Researcher: The target is 5-carboxymethyl-2-hydroxymuconate isomerase from Rhodobacterales: MPHADLKYSPDLSFDPQAMFTAIEQTILAHDSGSGDCKCRSYPAEASNHTHLLIEISMLTKPHRDEAFTRTLRDAIAAAVKHHLTQSCYISLAITYSDAMYLTDRHDVG

The starting nanobody, numbered sequentially, is: QVQLQESGGGLVQAGGSLRLSCAASGSISSSAFMTWYRQAPGKQREWVATMFDEDFIVYASSVEGRFTLSRDNAKNTVYLQMNSLKPEDTAVYYCNLLQGRKHYWGQGTQVTVSS

Predicted complex (target, then binder):
Amino acid sequence: MPHADLKYSPDLSFDPQAMFTAIEQTILAHDSGSGDCKCRSYPAEASNHTHLLIEISMLTKPHRDEAFTRTLRDAIAAAVKHHLTQSCYISLAITYSDAMYLTDRHDVG
Amino acid sequence: QVQLQESGGGLVQAGGSLRLSCAASGSISSSAFMTWYRQAPGKQREWVATMFDEDFIVYASSVEGRFTLSRDNAKNTVYLQMNSLKPEDTAVYYCNLLQGRKHYWGQGTQVTVSS
């Protein structure tokens, strides 16, 4: 279950839902076995420089090797830049969960 | 259930152009994603470009400004126009279609750019 956290300086303006959709679609385009990506955005209360830090976490799977990760990193960066209209620094990290990671669904019904 | 066939590869001098085609055996959905990859001998497969829709196309930095994706829905074909070709563009080019939550791959077409 992928997650994406978008941490950014408050002087950046972008459409968060369009950005989330772009990230989710990019992951699916390169890995159809991926589940939905849970995305969040975090405007910084205080910051220096104009920047966007994207942290993506995914499950460890055998096909998610270095070559796959490089492709996905580059593709996500390109898709994100499509939705940015201001000059800024961009940092993107992809990390893989270990065996202690829990993913579950809580239903209230 | 969709079969893809790439064509249009070949030998070209540096600075030249080629147009690759990826023809599908059936209709390509307007919501389908089309991706081109390339792989040179002894190197890892490299992402080239993805079309999410006609208004949302992204390119790898190494090809941006030189390569253009387009599609012809009447022919169920996606095109990769490659201009200002360089020797480092030499590779087998593969198309991939994501449709109905399934990936379909073509067989690849060789592009060779001589200096």

Modeller: All the structures and binding effects here are computed predictions rather than measurements.

Researcher: What does F to I at position 56, in the binder's CDR2, do?

Modeller: It is expected to hurt badly. F56 rests against the target's A22, A79 and H82, while the mutant has no reliable binding pose. A shorter, branched side chain may be unable to span those helical residues. The starting design remains the parent.

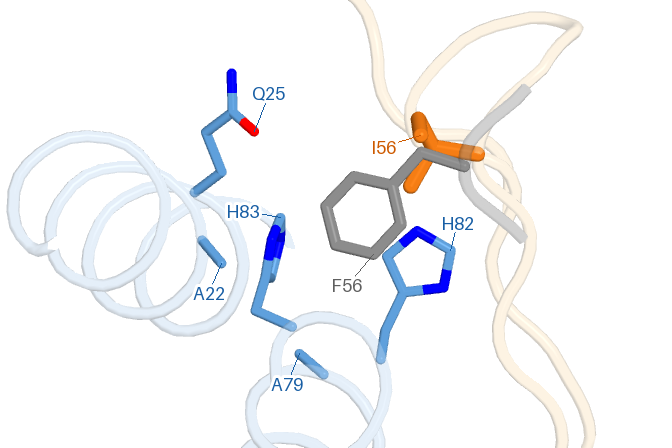
F to I at position 56, overlaid on the parent's pose, with the old side chain gray, the new one orange and target A22, Q25, A79, H82 and H83 blue. The close-ups each come from a single predicted structure, whose polar contacts are dashed; a bond that most other predictions lack is treated as absent in the text.

Researcher: And D to R at position 53, also in CDR2?

Modeller: That is expected to help, and the mutant becomes the parent. D53 has no consistent contact, and R53 only grazes the target's Q25. The reversed charge or longer reach could matter, but so faint a contact explains little.

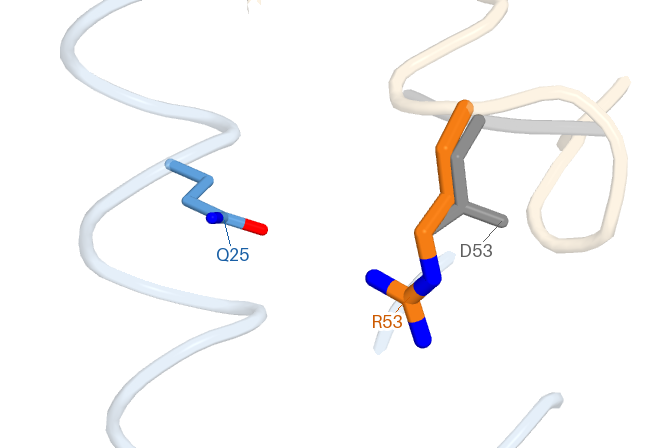
D to R at position 53, with target Q25.

Researcher: What about F to T at position 56?

Modeller: The swap is expected to hurt severely, so the parent stays. The ring lies against target A22 and H82, but with threonine no convincing pose emerges. Like isoleucine, threonine branches close to the backbone and probably falls short of this patch.

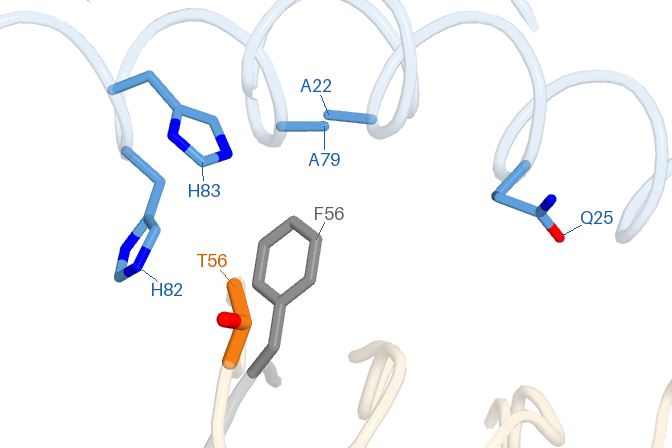
F to T at position 56, with target A22, Q25, A79, H82 and H83.

Researcher: How does F to K at position 52, in CDR2, fare?

Modeller: It is expected to hurt a great deal and is dropped. F52 lies against target Q25 and T26, whereas lysine only hydrogen-bonds to Q25. The binder's F56 shifts from target H82 toward Q25 and T26, and framework packing on target H30 and A67 is lost. One hydrogen bond seems poor compensation for putting a charge where a nonpolar ring fits.

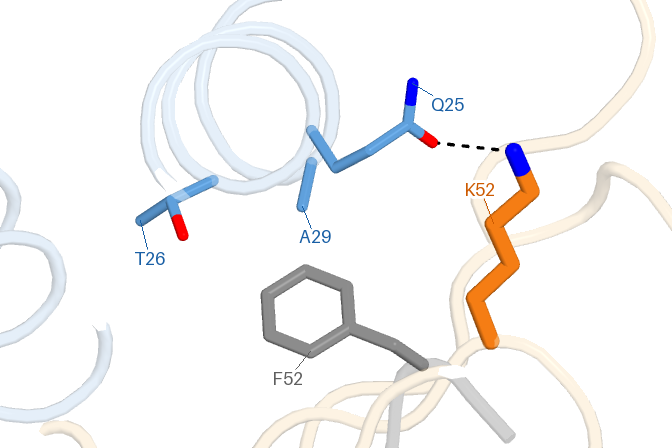
F to K at position 52, with target Q25, T26 and A29.

Researcher: In CDR3, what happens with R to K at position 101?

Modeller: Little change is expected, and the parent keeps arginine. R101 hydrogen-bonds to the backbone of target S34, in a loop, while lysine makes no lasting contact. That bond apparently contributes little in this parent.

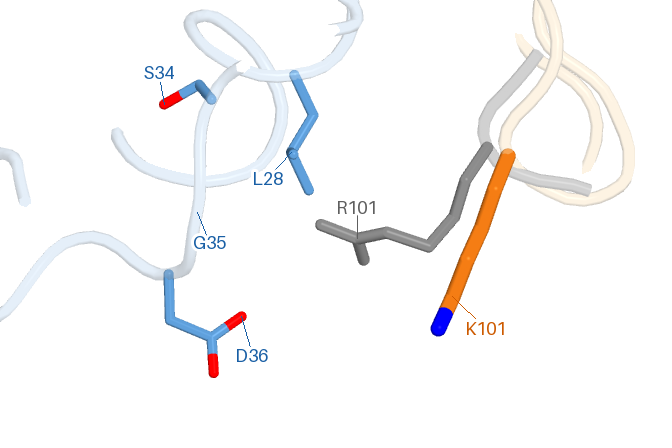
R to K at position 101, with target L28, S34, G35 and D36.

Researcher: And Y to G at position 59, in CDR2?

Modeller: Expect it to hurt heavily; tyrosine stays. Y59 merely brushes target A78, yet the mutant has no dependable pose. The contacts don't explain this, though flexible glycine might loosen the strand carrying the binder's V58, which sits against target A78 and A79.

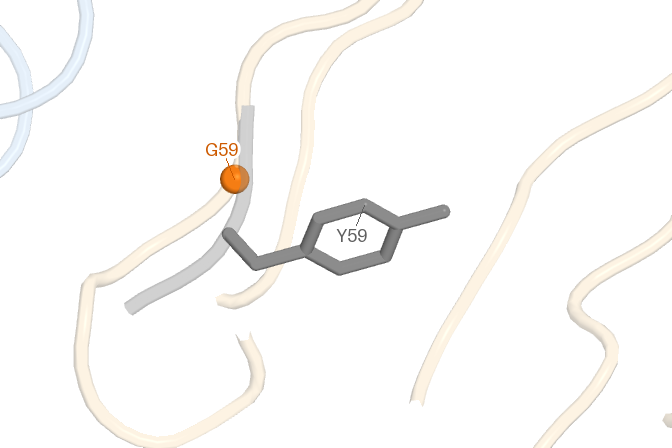
Y to G at position 59, with no target residue close enough to draw.

Researcher: What about L to V at position 98, in CDR3?

Modeller: This swap is expected to help and joins R53 in the parent. Leucine contacts target L28, while valine contacts both L28 and A29, and the binder's F33 now reaches L28 too. The smaller nonpolar side chain may let the binder settle closer to this helix.

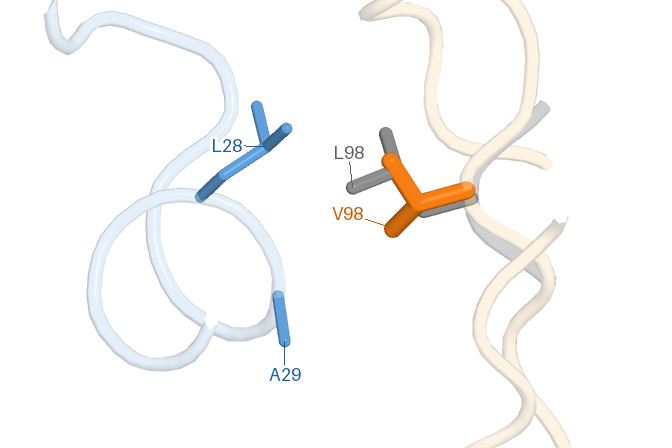
L to V at position 98, with target L28 and A29.

Researcher: What does R to S at position 53 do?

Modeller: It is expected to hurt sharply, so arginine remains. The faint touch on target Q25 disappears. The binder's F33 also loses target L28, and its Y37 gives up packing and hydrogen bonding with target H30 for a bond to the A29 backbone. Since serine is uncharged, arginine seems to offer more than the removal of aspartate's negative charge.

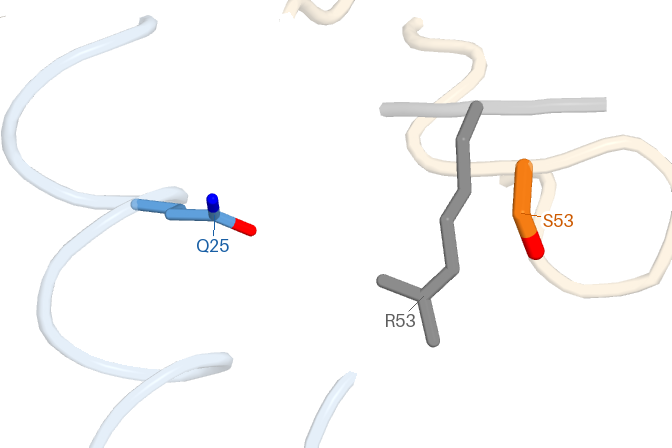
R to S at position 53, with target Q25.

Researcher: In CDR1, how about F to L at position 33?

Modeller: That is expected to hurt, and the parent is unchanged. The ring covers target Q25, L28 and A29, but leucine retains only Q25. Despite some new contacts elsewhere, the binder's W47 loses target D74 and A78, and its Q44 loses target A67. A broad ring may help seat the whole interface.

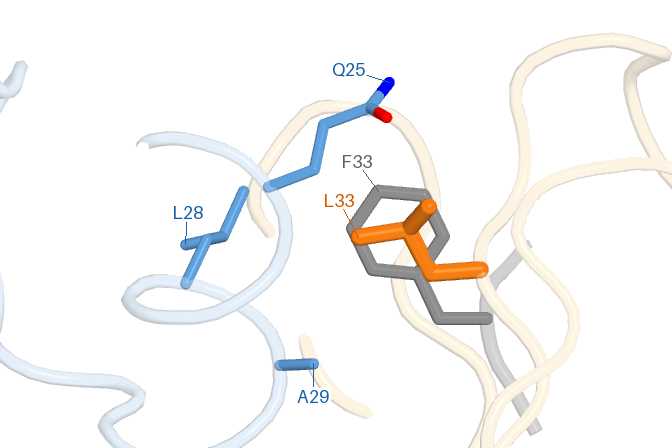
F to L at position 33, with target Q25, L28 and A29.

Researcher: And H to G at position 103, in CDR3?

Modeller: The swap is expected to help and is carried forward with R53 and V98. Histidine hydrogen-bonds to the backbone of target L28 and S32 and lies against A29, H30 and S32. Glycine has just a bond from its own backbone to S32, while the binder's V98 gains contact with that serine. Removing the side chain may relieve crowding where the target's helix runs into a loop.

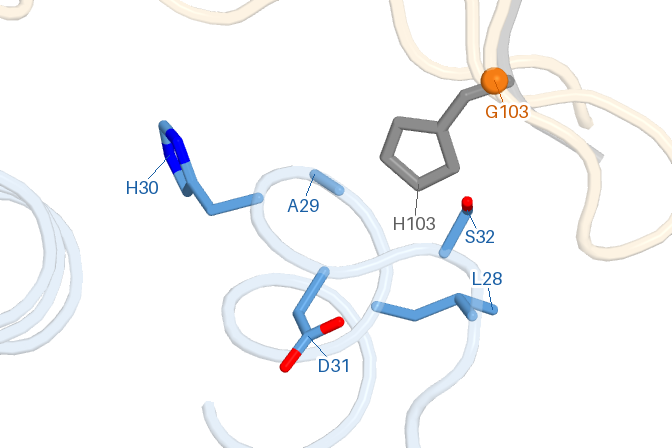
H to G at position 103, with target L28, A29, H30, D31 and S32.

Researcher: What comes of T to H at position 35, in CDR1?

Modeller: It is expected to hurt greatly, so threonine stays. T35 lightly touches target A29 and H30, and the mutant has no trustworthy pose. There is probably too little room there for a histidine ring.

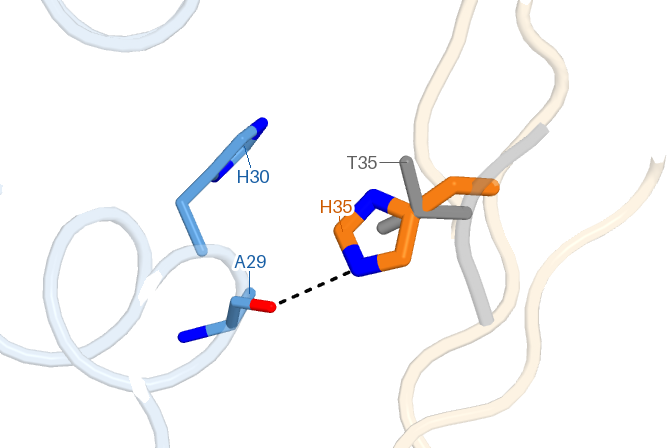
T to H at position 35, with target A29 and H30.

Researcher: How about F to M at position 56?

Modeller: This is expected to make little difference, and the parent keeps phenylalanine. Methionine holds on to target A79 and H82 and trades A22 for H83. Its long, unbranched side chain suggests that nonpolar reach matters more here than aromaticity.

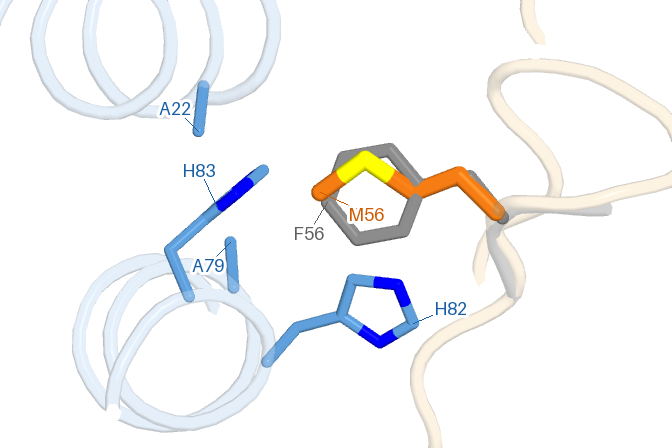
F to M at position 56, with target A22, A79, H82 and H83.

Researcher: And F to Y at position 52?

Modeller: Binding is expected to stay about the same, so F52 remains. Tyrosine preserves the packing on target Q25 and T26 and adds a hydrogen bond to T26. That bond may only repay the cost of pulling the hydroxyl away from water.

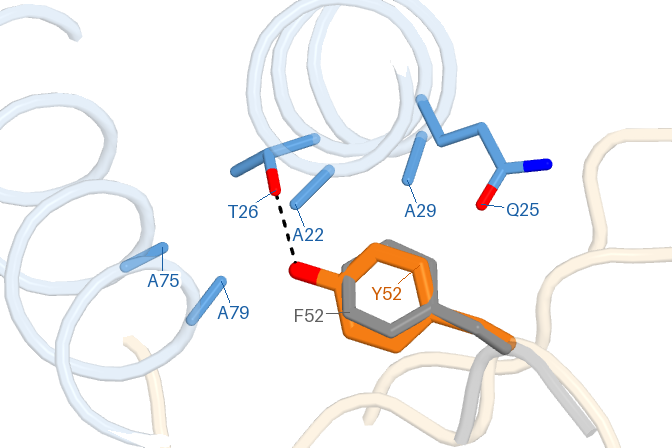
F to Y at position 52, with target A22, Q25, T26, A29, A75 and A79.

Researcher: What about F to L at position 52?

Modeller: No real change is expected, and the parent stands. Leucine keeps target Q25 but loses T26, while the binder's F56 picks up target H83. Taken with tyrosine and lysine, this suggests the position needs uncharged, hydrophobic bulk without requiring a ring.

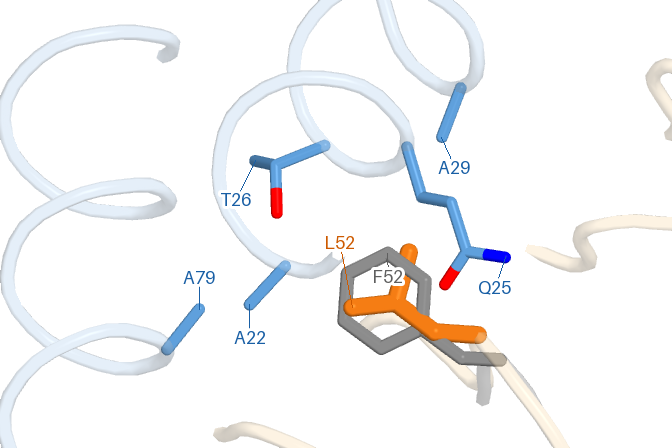
F to L at position 52, with target A22, Q25, T26, A29 and A79.

Researcher: How does V to F at position 98 fare?

Modeller: It is expected to hurt and is set aside. Phenylalanine keeps valine's contacts with target L28 and S32 but loses A29. The binder's F33 and R101 both leave target L28, and R101 loses its bond to the target's S34 backbone, although framework Q44 gains one to target R70. The ring probably crowds its neighbours away.

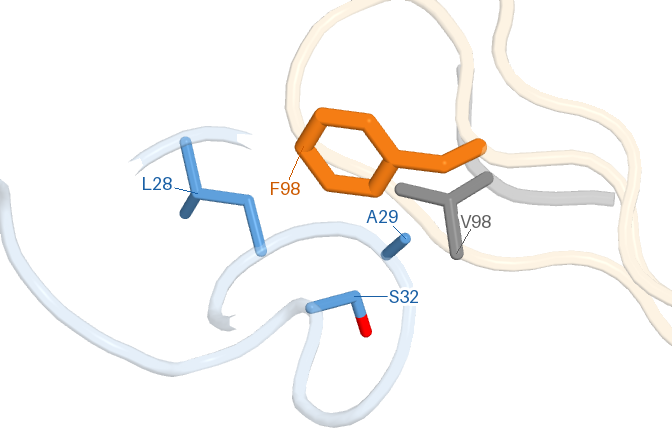
V to F at position 98, with target L28, A29 and S32.

Researcher: And V to I at position 98?

Modeller: Isoleucine is expected to hurt as well, so valine stays. It touches the same target residues, L28, A29 and S32, and the binder's Q44 again bonds to target R70. However, the binder's G103 loses its backbone bond to target S32. With leucine and phenylalanine also trailing valine, even one extra carbon seems too much here.

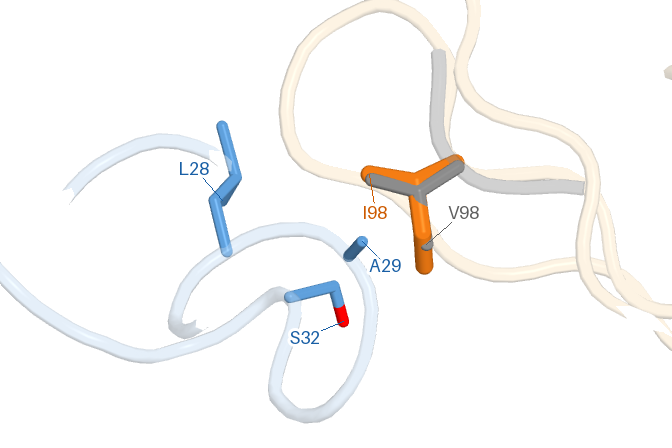
V to I at position 98, with target L28, A29 and S32.

Researcher: What does V to W at position 58, in CDR2, do?

Modeller: Expect it to hurt substantially; the parent keeps valine. V58 sits against target A78 and A79, while tryptophan contacts target H30, T71, A75 and A78 in a different binding pose. The large ring probably cannot fit against the two alanines without displacing the binder.

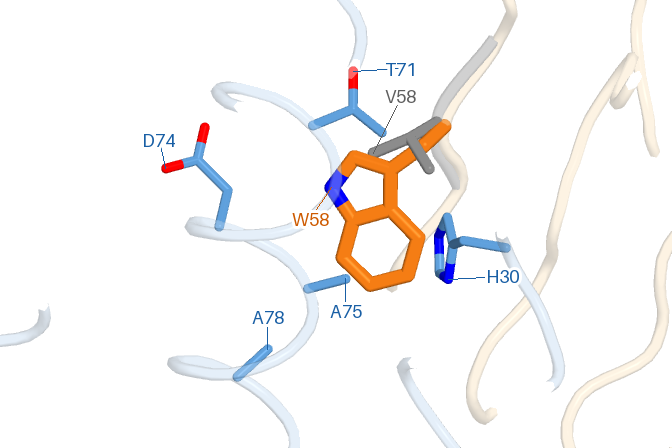
V to W at position 58, with the old binder overlaid on the new pose and target H30, T71, D74, A75 and A78.

Researcher: And F to W at position 56?

Modeller: That swap is expected to hurt and is not kept. Tryptophan retains target A22 but leaves A79 and H82 for T21 and Q25. Framework residues gain contacts with target R70 and T71, while the binder's V98 loses target L28. The wider ring seems unable to bridge the two helices as phenylalanine does.

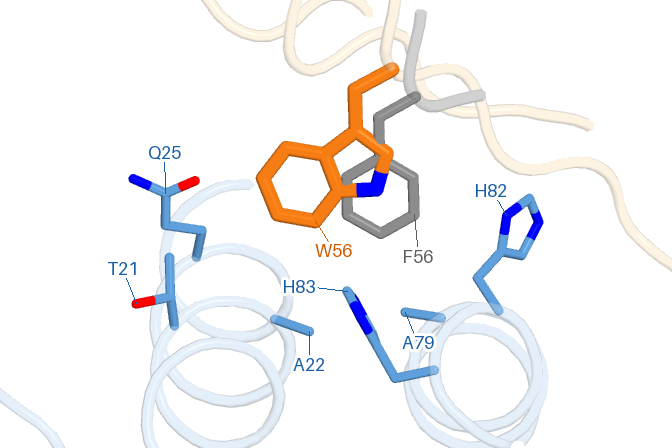
F to W at position 56, with target T21, A22, Q25, A79, H82 and H83.

Researcher: Which design comes out best overall?

Modeller: The one combining D to R at position 53, L to V at position 98 and H to G at position 103. It has a confidently modelled interface and is predicted to bind far better than the start: QVQLQESGGGLVQAGGSLRLSCAASGSISSSAFMTWYRQAPGKQREWVATMFREDFIVYASSVEGRFTLSRDNAKNTVYLQMNSLKPEDTAVYYCNLVQGRKGYWGQGTQVTVSS

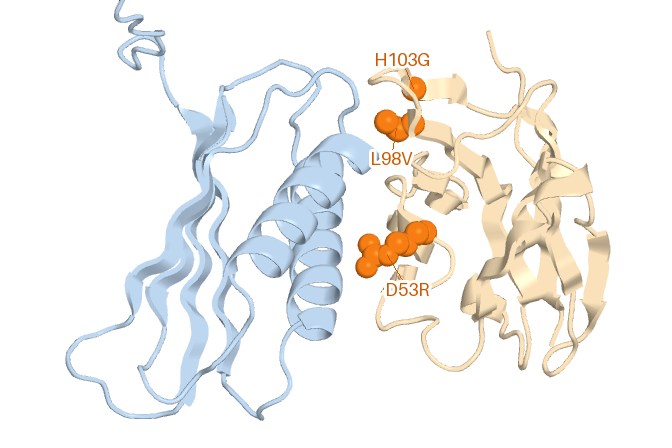
The whole final complex, with the target pale blue, the binder pale orange and side chains that differ from the start as orange spheres.

Researcher: What does this target want from a binder?

Modeller: The predictions favor closely fitted, mostly nonpolar side chains across two helices. Binder position 33 prefers phenylalanine over leucine against target Q25, L28 and A29. Position 52 accepts phenylalanine, tyrosine or leucine beside target Q25. Position 56 needs phenylalanine or methionine to reach target A79 and H82, and valine suits position 58 against target A78 and A79. The framework's Y37, Q44 and W47, never swapped here, cover target H30, A67 and the helical face from T71 to A78.

Near target L28 and S32, the predictions favor a compact CDR3, with valine at 98 and glycine at 103. The binder's R101 forms a salt bridge with target D36 in the final model, though lysine is tolerated in an earlier parent. Binder R53 and Y59 are worth keeping despite their faint contacts.

The changes predicted to be costly are added bulk at binder positions 35, 58 and 98, lysine at 52, and either short, branched side chains or tryptophan at 56.